A nanobody against an ABM domain-containing protein

The starting design is a 116-residue nanobody that rests all three of its CDR loops on helices and neighbouring loops of its target, an ABM domain-containing protein.

Target sequence: MSEKVIEMATIKLLPGKTEQDLLQASEKFQQDFVNGLKGFISRELVHVKDNEYADIVHWQSMEDAKAVLTQEMSSDACMGFFSLMEMDKENPEAGVTHFKSLALYEAGHS

Starting nanobody: QVQLVESGGGLVQPGGRLRLSCAASGFTYIILSTQWYRQSPGTERELVAAINWNGSRTDYGDSVKGRFTISRDNAKTTVYLEMNSLKPEDTATYYCSAWYAGGEYWGRGTQVTVSS

Predicted complex (target, then binder):
Amino acid sequence: MSEKVIEMATIKLLPGKTEQDLLQASEKFQQDFVNGLKGFISRELVHVKDNEYADIVHWQSMEDAKAVLTQEMSSDACMGFFSLMEMDKENPEAGVTHFKSLALYEAGHS
Amino acid sequence: QVQLVESGGGLVQPGGRLRLSCAASGFTYIILSTQWYRQSPGTERELVAAINWNGSRTDYGDSVKGRFTISRDNAKTTVYLEMNSLKPEDTATYYCSAWYAGGEYWGRGTQVTVSS
């Protein structure tokens, strides 16, 4: 019925913000917001290049992934995390892409 | 540097209405959310209402649900708080705050007094 979804959110840090600032805010964001979200599976924060990062999130469904967009405002941890980033004045969601997960291959008994 | 300026406060009779405005200026990135808080002497600041960047999500404190409405203008520079059916308990200094690049920013507040 529901296909699992991968969300990729691109992150460009504001001038003067560091990777340590991002990691610190990311931990609070995880503990105070993400852990309570319906359909959340896993999340990995990655470095891309220079001051660019990405947040890669796995969800049980597209519905679950999109429901998060309406809940973010109610969390200081979520807002504090997003406030470290440059976001387009016209479309703050421009850096967010969702992919349908077709197949996942895992190592056996790793 | 983003600046927030509140206006529209004043003295009003119980049952009356007011509209507060929070005008934002000096921003080059999106304002992620804008909130109204209020505080009376001897109490902690409490959330009154909040609205996200495009207006698709709003939240209200329990004591104001059904009486207050938060909205934003089309240019996304001003956020309004329509306050209806005002009660003496709504008397407070009302503050606008916004989450923006670098953190949370606050206005200086506007006084609302509801008395007979």
């Amino acid at each position: 019925m529901s296909e699992k979804v991968i969300e990729m959110a691109t992150i460009k840090l504001l001038p003067g913000k560091t990777e340590q600032d991002l990691l610190q805010a990311s931990e609070k964001f995880q503990q105070d917001f993400v852990n309570g979200l319906k359909g959340f599976i896993s999340r990995e924060l990655v470095h891309v290049k220079d001051n660019e990062y990405a947040d890669i999130v796995h969800w049980q469904s597209m519905e679950d992934a999109k429901a998060v967009l309406t809940q973010e405002m109610s969390s200081d941890a979520c807002m504090g995390f997003f406030s470290l980033m440059e976001m387009d004045k016209e479309n703050p969601e421009a850096g967010v892409t969702h992919f349908k997960s077709l197949a996942l291959y895992e190592a056996g008994h790793s | 540097q983003v600046q927030l300026v509140e206006s529209g406060g004043g003295l009003v009779q119980p049952g009356g209405r007011l509209r507060l405005s929070c005008a934002a200026s000096g921003f080059t990135y999106i304002i992620l959310s804008t909130q109204w808080y209020r505080q009376s002497p001897g109490t902690e600041r409490e959330l009154v209402a909040a609205i996200n960047w495009n207006g698709s999500r709003t939240d209200y404190g329990d004591s104001v649900k059904g009486r207050f409405t938060i909205s934003r203008d089309n240019a996304k520079t001003t956020v309004y708080l329509e306050m209806n059916s005002l009660k003496p308990e709504d008397t407070a200094t009302y503050y606008c705050s916004a989450w923006y690049a670098g953190g949370e920013y606050w206005g200086r507040g506007t006084q609302v007094t509801v008395s007979s």

Numbering is sequential along each chain and follows no antibody scheme. CDR1 lies against target Leu14, Phe82 and the stretch from Glu86 to Pro92. CDR2 gathers around target Met73, while CDR3 covers the helical surface from target Asp76 to Ser83. All structures and binding effects here are model predictions, and experiments might show otherwise. Each step makes one swap in the reference, the best design so far.

The first step is Tyr29→Trp in CDR1, where the tyrosine lies against target Leu14 and Glu86. Following this swap, the nanobody is predicted to bind more weakly. It has no reliable modelled placement, so contacts cannot explain the loss, and the starting design remains the reference.

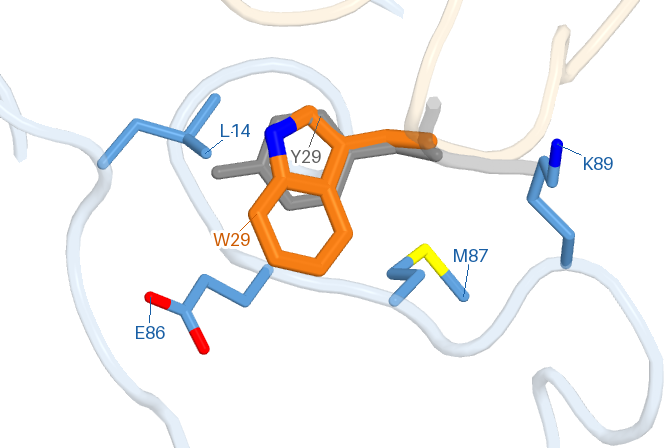
Tyr29→Trp, with the old side chain gray, the new one orange, and target Leu14, Glu86, Met87 and Lys89 blue. Here and below, any dashes link polar atoms that lie close in one sampled model; only those that persist from model to model count as bonds in the text.

Arg57→Ser replaces a CDR2 arginine that hydrogen-bonds to the backbone of target Thr70 and leans on that residue and Met73. With serine introduced, the predicted verdict is impairment. The variant's position is uncertain, but serine may be too short to reach the target backbone.

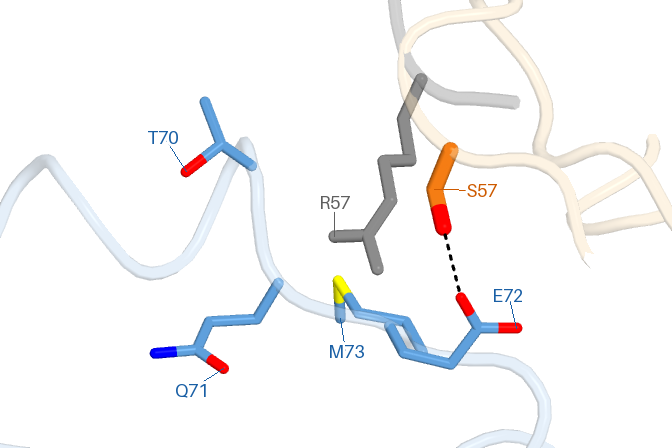
Arg57→Ser beside target Thr70, Gln71, Glu72 and Met73.

Ile30→Gly alters a CDR1 residue that touches target Met87, Lys89 and Pro92 and shares a backbone hydrogen bond with Met87. Introducing glycine decreases the computed affinity. No dependable complex emerges; lost packing and a more flexible loop are plausible causes.

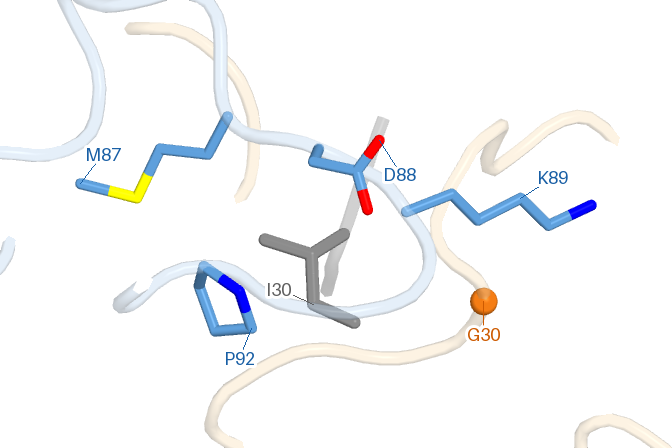
Ile30→Gly, laid onto the earlier design's pose, with target Met87, Asp88, Lys89 and Pro92.

Trp99→Tyr changes the CDR3 ring that covers target Asp76, Met79 and Gly80. After this swap, modelled binding is weaker. The binding geometry is unresolved, although a smaller ring would probably cover less of the helix surface left open by target Gly80.

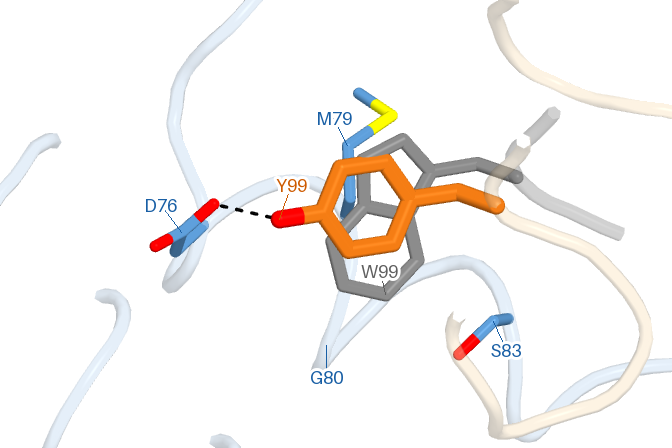
Trp99→Tyr against target Asp76, Met79, Gly80 and Ser83.

Thr28→Trp acts on a CDR1 residue that only grazes target Lys89. If tryptophan is introduced, binding is expected to suffer. The variant cannot be placed with confidence, and the threonine's marginal contact offers no explanation.

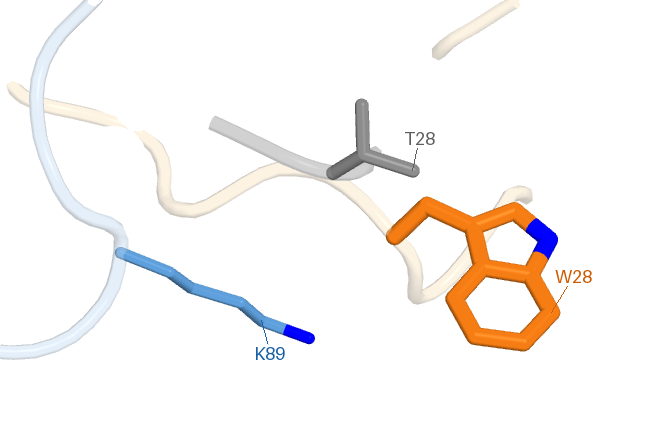
Thr28→Trp, overlaid on the earlier design's pose, near target Lys89.

Trp53→Thr exchanges the CDR2 ring that rests on target Pro92. Introducing threonine lowers the predicted affinity. No clear bound arrangement results. Aromatic faces pack well against proline, and a small polar side chain probably cannot supply that surface.

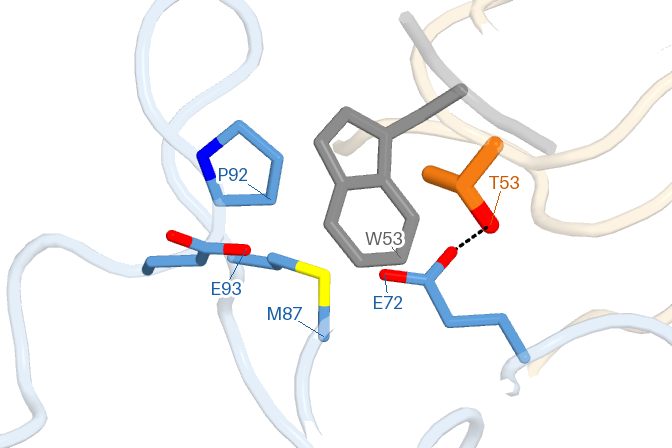
Trp53→Thr with target Glu72, Met87, Pro92 and Glu93.

Tyr100→Phe removes the hydroxyl from a CDR3 residue that just brushes target Ser83. Following the swap, the nanobody is predicted to bind more weakly. Its placement is unreliable, and so faint an original contact does not account for the result.

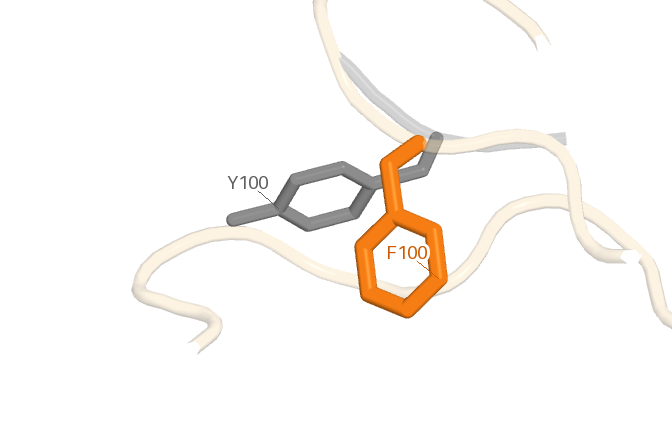
Tyr100→Phe, with no target residue close enough to be drawn.

Tyr100→Asn puts a small amide at the same position on the fringe of target Ser83. The computed verdict is impairment, again without a trustworthy complex. Since neither a plain ring nor a small polar group substitutes for it, the whole tyrosine may help to shape CDR3.

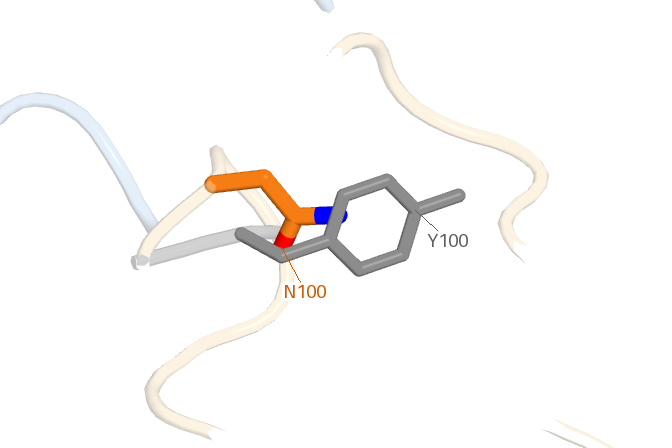
Tyr100→Asn, laid onto the earlier design's pose, with no target residue within drawing range.

Asn52→Ile changes a CDR2 residue that sits against target Met73. Introducing isoleucine increases the predicted affinity, and this variant becomes the reference. Ile52 meets the same methionine, whose nonpolar side chain probably suits a hydrocarbon better than an amide. Elsewhere, binder Tyr29 gains contact with target Pro15, binder Leu32 with target Met79, and binder Trp53 with target Met87. Binder Phe27, Tyr29 and Ile30 let go of target Lys89, Glu86 and Pro92, respectively, so a resettling of the interface may contribute.

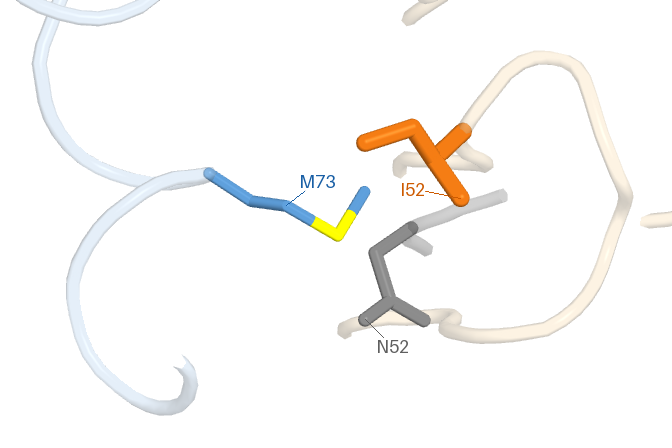
Asn52→Ile beside target Met73.

Tyr29→Phe takes the hydroxyl off a ring that now lies on target Leu14 and Pro15. Following this swap, modelled binding is far weaker than for the new reference. No convincing placement is found, and the old contacts do not explain the drop, since phenylalanine could in principle pack similarly.

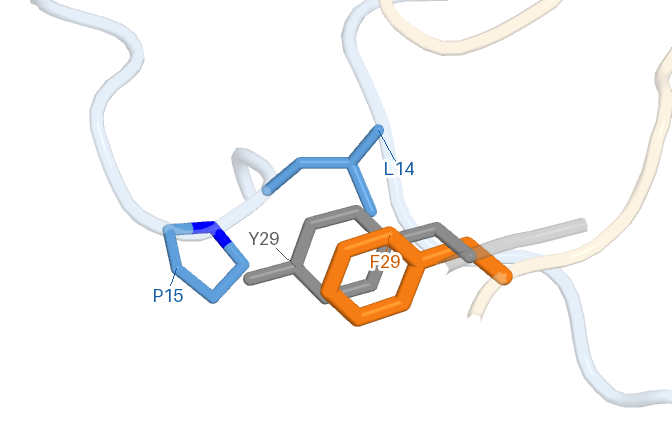
Tyr29→Phe next to target Leu14 and Pro15.

Trp53→Tyr changes a ring that, in the reference, contacts target Met87, Asp88, Lys89 and Pro92. With tyrosine introduced, the predicted verdict is a large improvement, and the swap joins Ile52 in the reference. Tyr53 keeps those contacts and adds a hydrogen bond to the backbone of target Asp88. It likely suits this loop by pairing the aromatic face that threonine lacks with a well-placed hydroxyl.

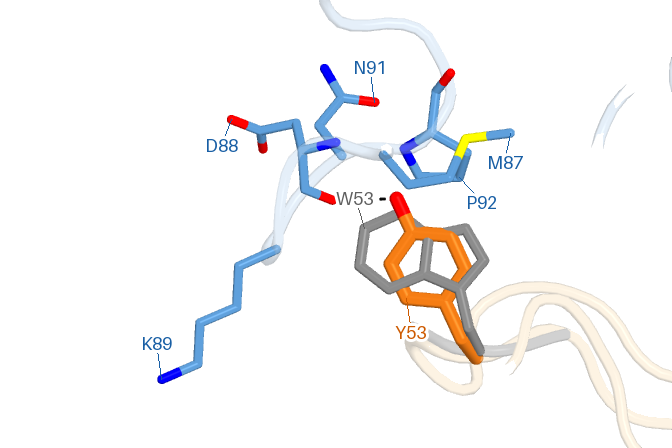
Trp53→Tyr among target Met87, Asp88, Lys89, Asn91 and Pro92.

Ile30→Trp enlarges a side chain resting on target Met87 and Lys89. Introducing tryptophan decreases the computed affinity, so isoleucine stays. Trp30 retains only the Met87 contact. Binder Asn54 gains a hydrogen bond to the backbone of target Lys89, but binder Ile52 leaves target Met73 and binder Gly102 loses its backbone pairing with target Ser83. The bulky ring appears to shift the other loops out of place.

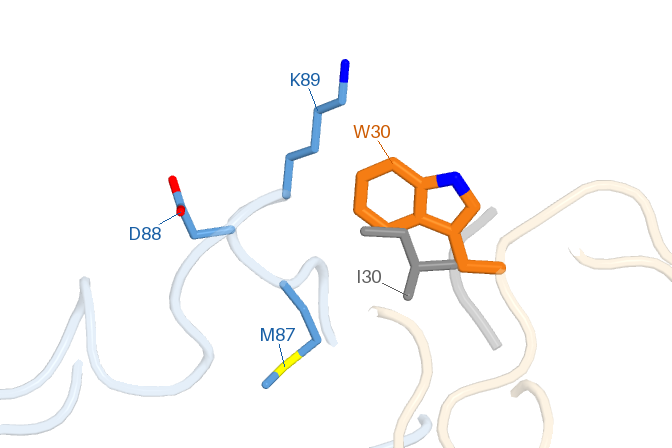
Ile30→Trp with target Met87, Asp88 and Lys89.

Ile52→Trp revisits the position facing target Met73. After the swap, the nanobody is expected to bind more weakly. Trp52 reaches target Met79 and Pro92 as well as Met73, but binder Ile30 loses its packing against target Met87, and binder Asn54 against target Pro92. The larger side chain seems to make its contacts at its neighbours' expense.

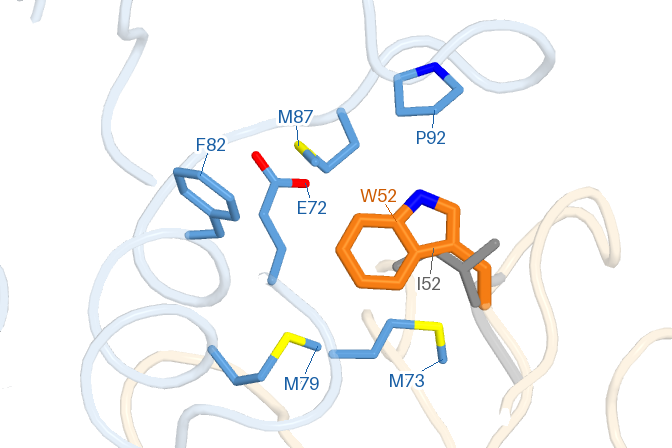
Ile52→Trp amid target Glu72, Met73, Met79, Phe82, Met87 and Pro92.

Ile30→Gly is now applied to the current reference, where the isoleucine touches target Met87 and Lys89. The predicted verdict is severe impairment, with no well-defined complex. Together with the tryptophan result, this suggests that the site calls for a medium-sized nonpolar side chain.

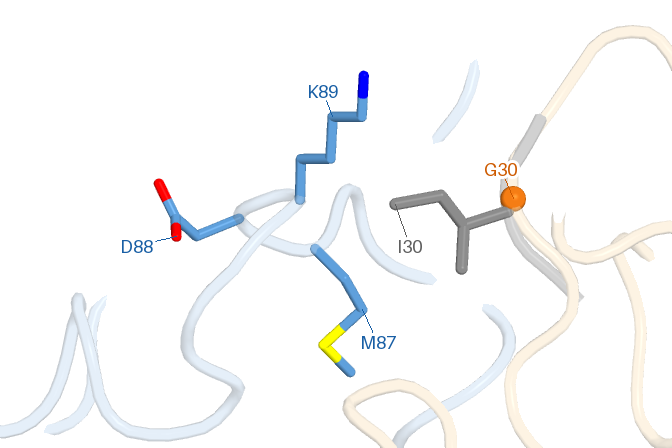
Ile30→Gly, superimposed on the earlier design's pose, with target Met87, Asp88 and Lys89.

Tyr29→Gly removes the ring lying on target Leu14 and Pro15. Introducing glycine leaves the predicted affinity about unchanged, and the reference keeps tyrosine. Gly29 makes no persistent target contact, so the ring's packing appears dispensable. Why phenylalanine and tryptophan fare worse in earlier references remains unexplained.

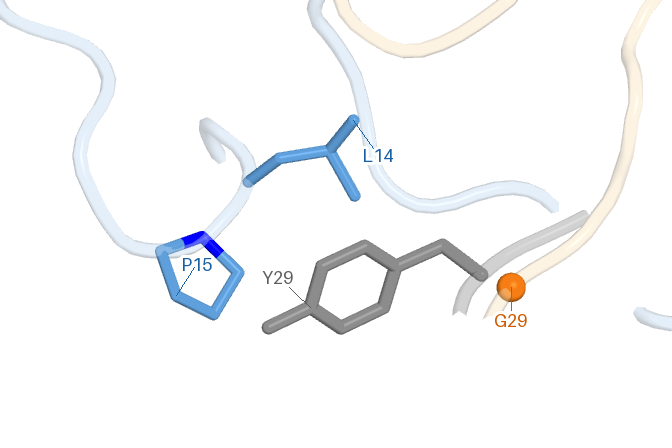
Tyr29→Gly beside target Leu14 and Pro15.

Trp99→Lys puts a positive charge in place of the ring spanning target Asp76, Met79 and Gly80. Following this swap, computed binding is far weaker. The variant has no reliable position, and thus no evident salt bridge to the aspartate. As with tyrosine here, losing the broad indole surface is the likely cost.

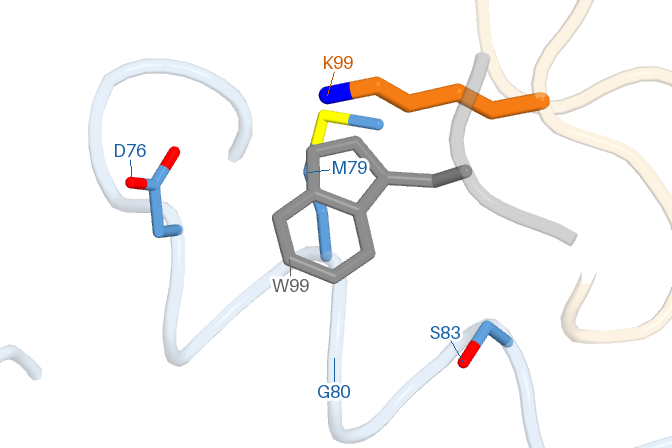
Trp99→Lys against target Asp76, Met79, Gly80 and Ser83.

Ala101→Ser adds a hydroxyl to a CDR3 residue whose backbone hydrogen-bonds to target Lys17 and to the backbone of target Ser83. If serine is introduced, binding is predicted to be impaired. Ser101 keeps these bonds and adds a side-chain bond to target Lys17, so the contacts alone do not explain the loss. The new bond may not repay the cost of stripping water from the hydroxyl.

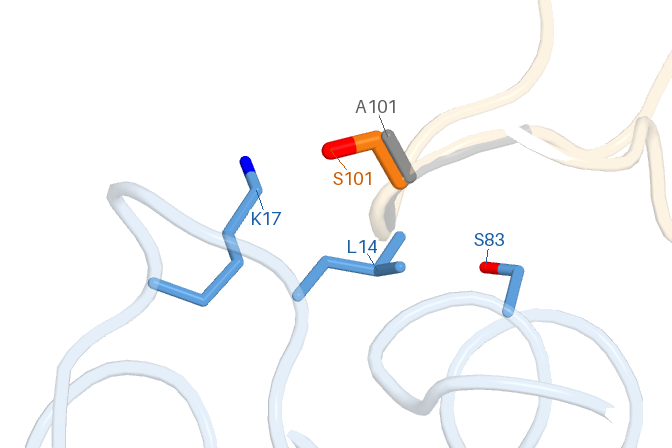
Ala101→Ser with target Leu14, Lys17 and Ser83.

Arg57→Pro replaces an arginine that now forms salt bridges with target Glu72 and Glu93 and hydrogen-bonds to the backbone of target Leu69. Introducing proline sharply decreases the modelled affinity, leaving the bound arrangement uncertain. Like serine, proline lacks the charge and reach that probably matter here, and it may also distort the binder's backbone.

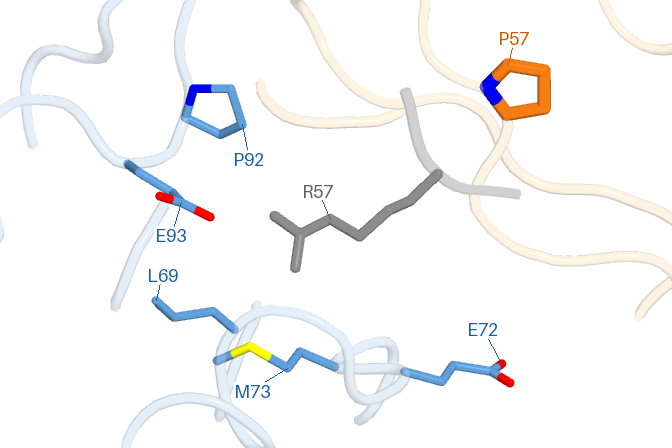
Arg57→Pro near target Leu69, Glu72, Met73, Pro92 and Glu93.

Thr58→Phe changes a CDR2 residue that only skims target Met73. Following the swap, the nanobody is predicted to bind about as strongly as before, and threonine is retained. Phe58 is just as marginal a contact, which suggests that this position lies at the edge of the interface.

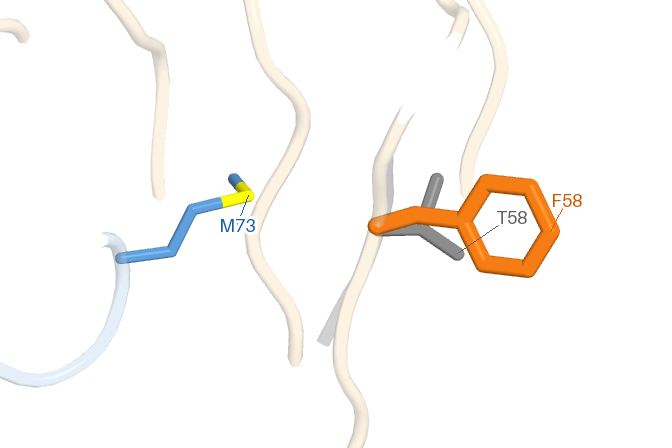
Thr58→Phe near target Met73.

The best design overall carries Asn52→Ile and Trp53→Tyr. It is predicted to bind far better than the starting design, with moderate confidence in the modelled interface.

Final nanobody: QVQLVESGGGLVQPGGRLRLSCAASGFTYIILSTQWYRQSPGTERELVAAIIYNGSRTDYGDSVKGRFTISRDNAKTTVYLEMNSLKPEDTATYYCSAWYAGGEYWGRGTQVTVSS

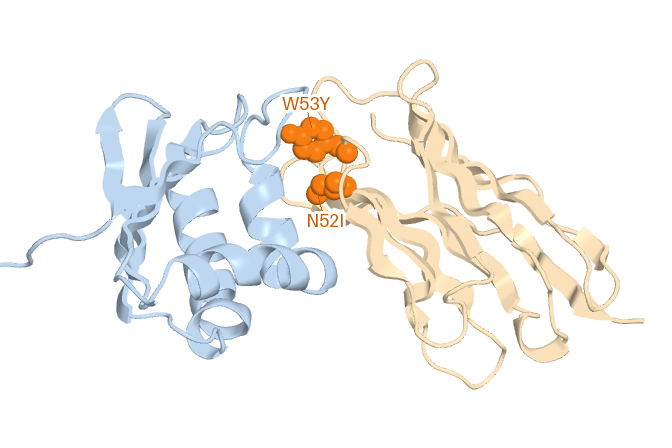
The whole final complex, with the target pale blue, the binder pale orange, and the side chains that differ from the start as orange spheres.

Against this target, the predictions favor well-fitted nonpolar side chains on its methionine-rich surface, supported by hydrogen bonds to its backbone. In CDR2, they favor isoleucine at 52 against target Met73, tyrosine at 53 to cover the target's Met87 to Pro92 loop and bond to its Asp88 backbone, and a long, positive arginine at 57 near target Glu72 and Glu93. In CDR1, position 30 does best with a medium-sized isoleucine, while binder Leu32, never varied, sits against target Met79, Phe82, Ser83 and Met87. In CDR3, they favor a broad tryptophan at 99, tyrosine at 100 and alanine at 101, with the backbone of binder residues 101 and 102 pairing with target Ser83.

The predictions disfavor tryptophan at binder positions 28, 29, 30 and 52, phenylalanine at 29, and stripping away the packing surface or charge at 30, 53, 57 or 99. Glycine at 29 and phenylalanine at 58 are tolerated without benefit. Extra contacts do not by themselves improve predicted binding, especially when the side chain that makes them displaces others.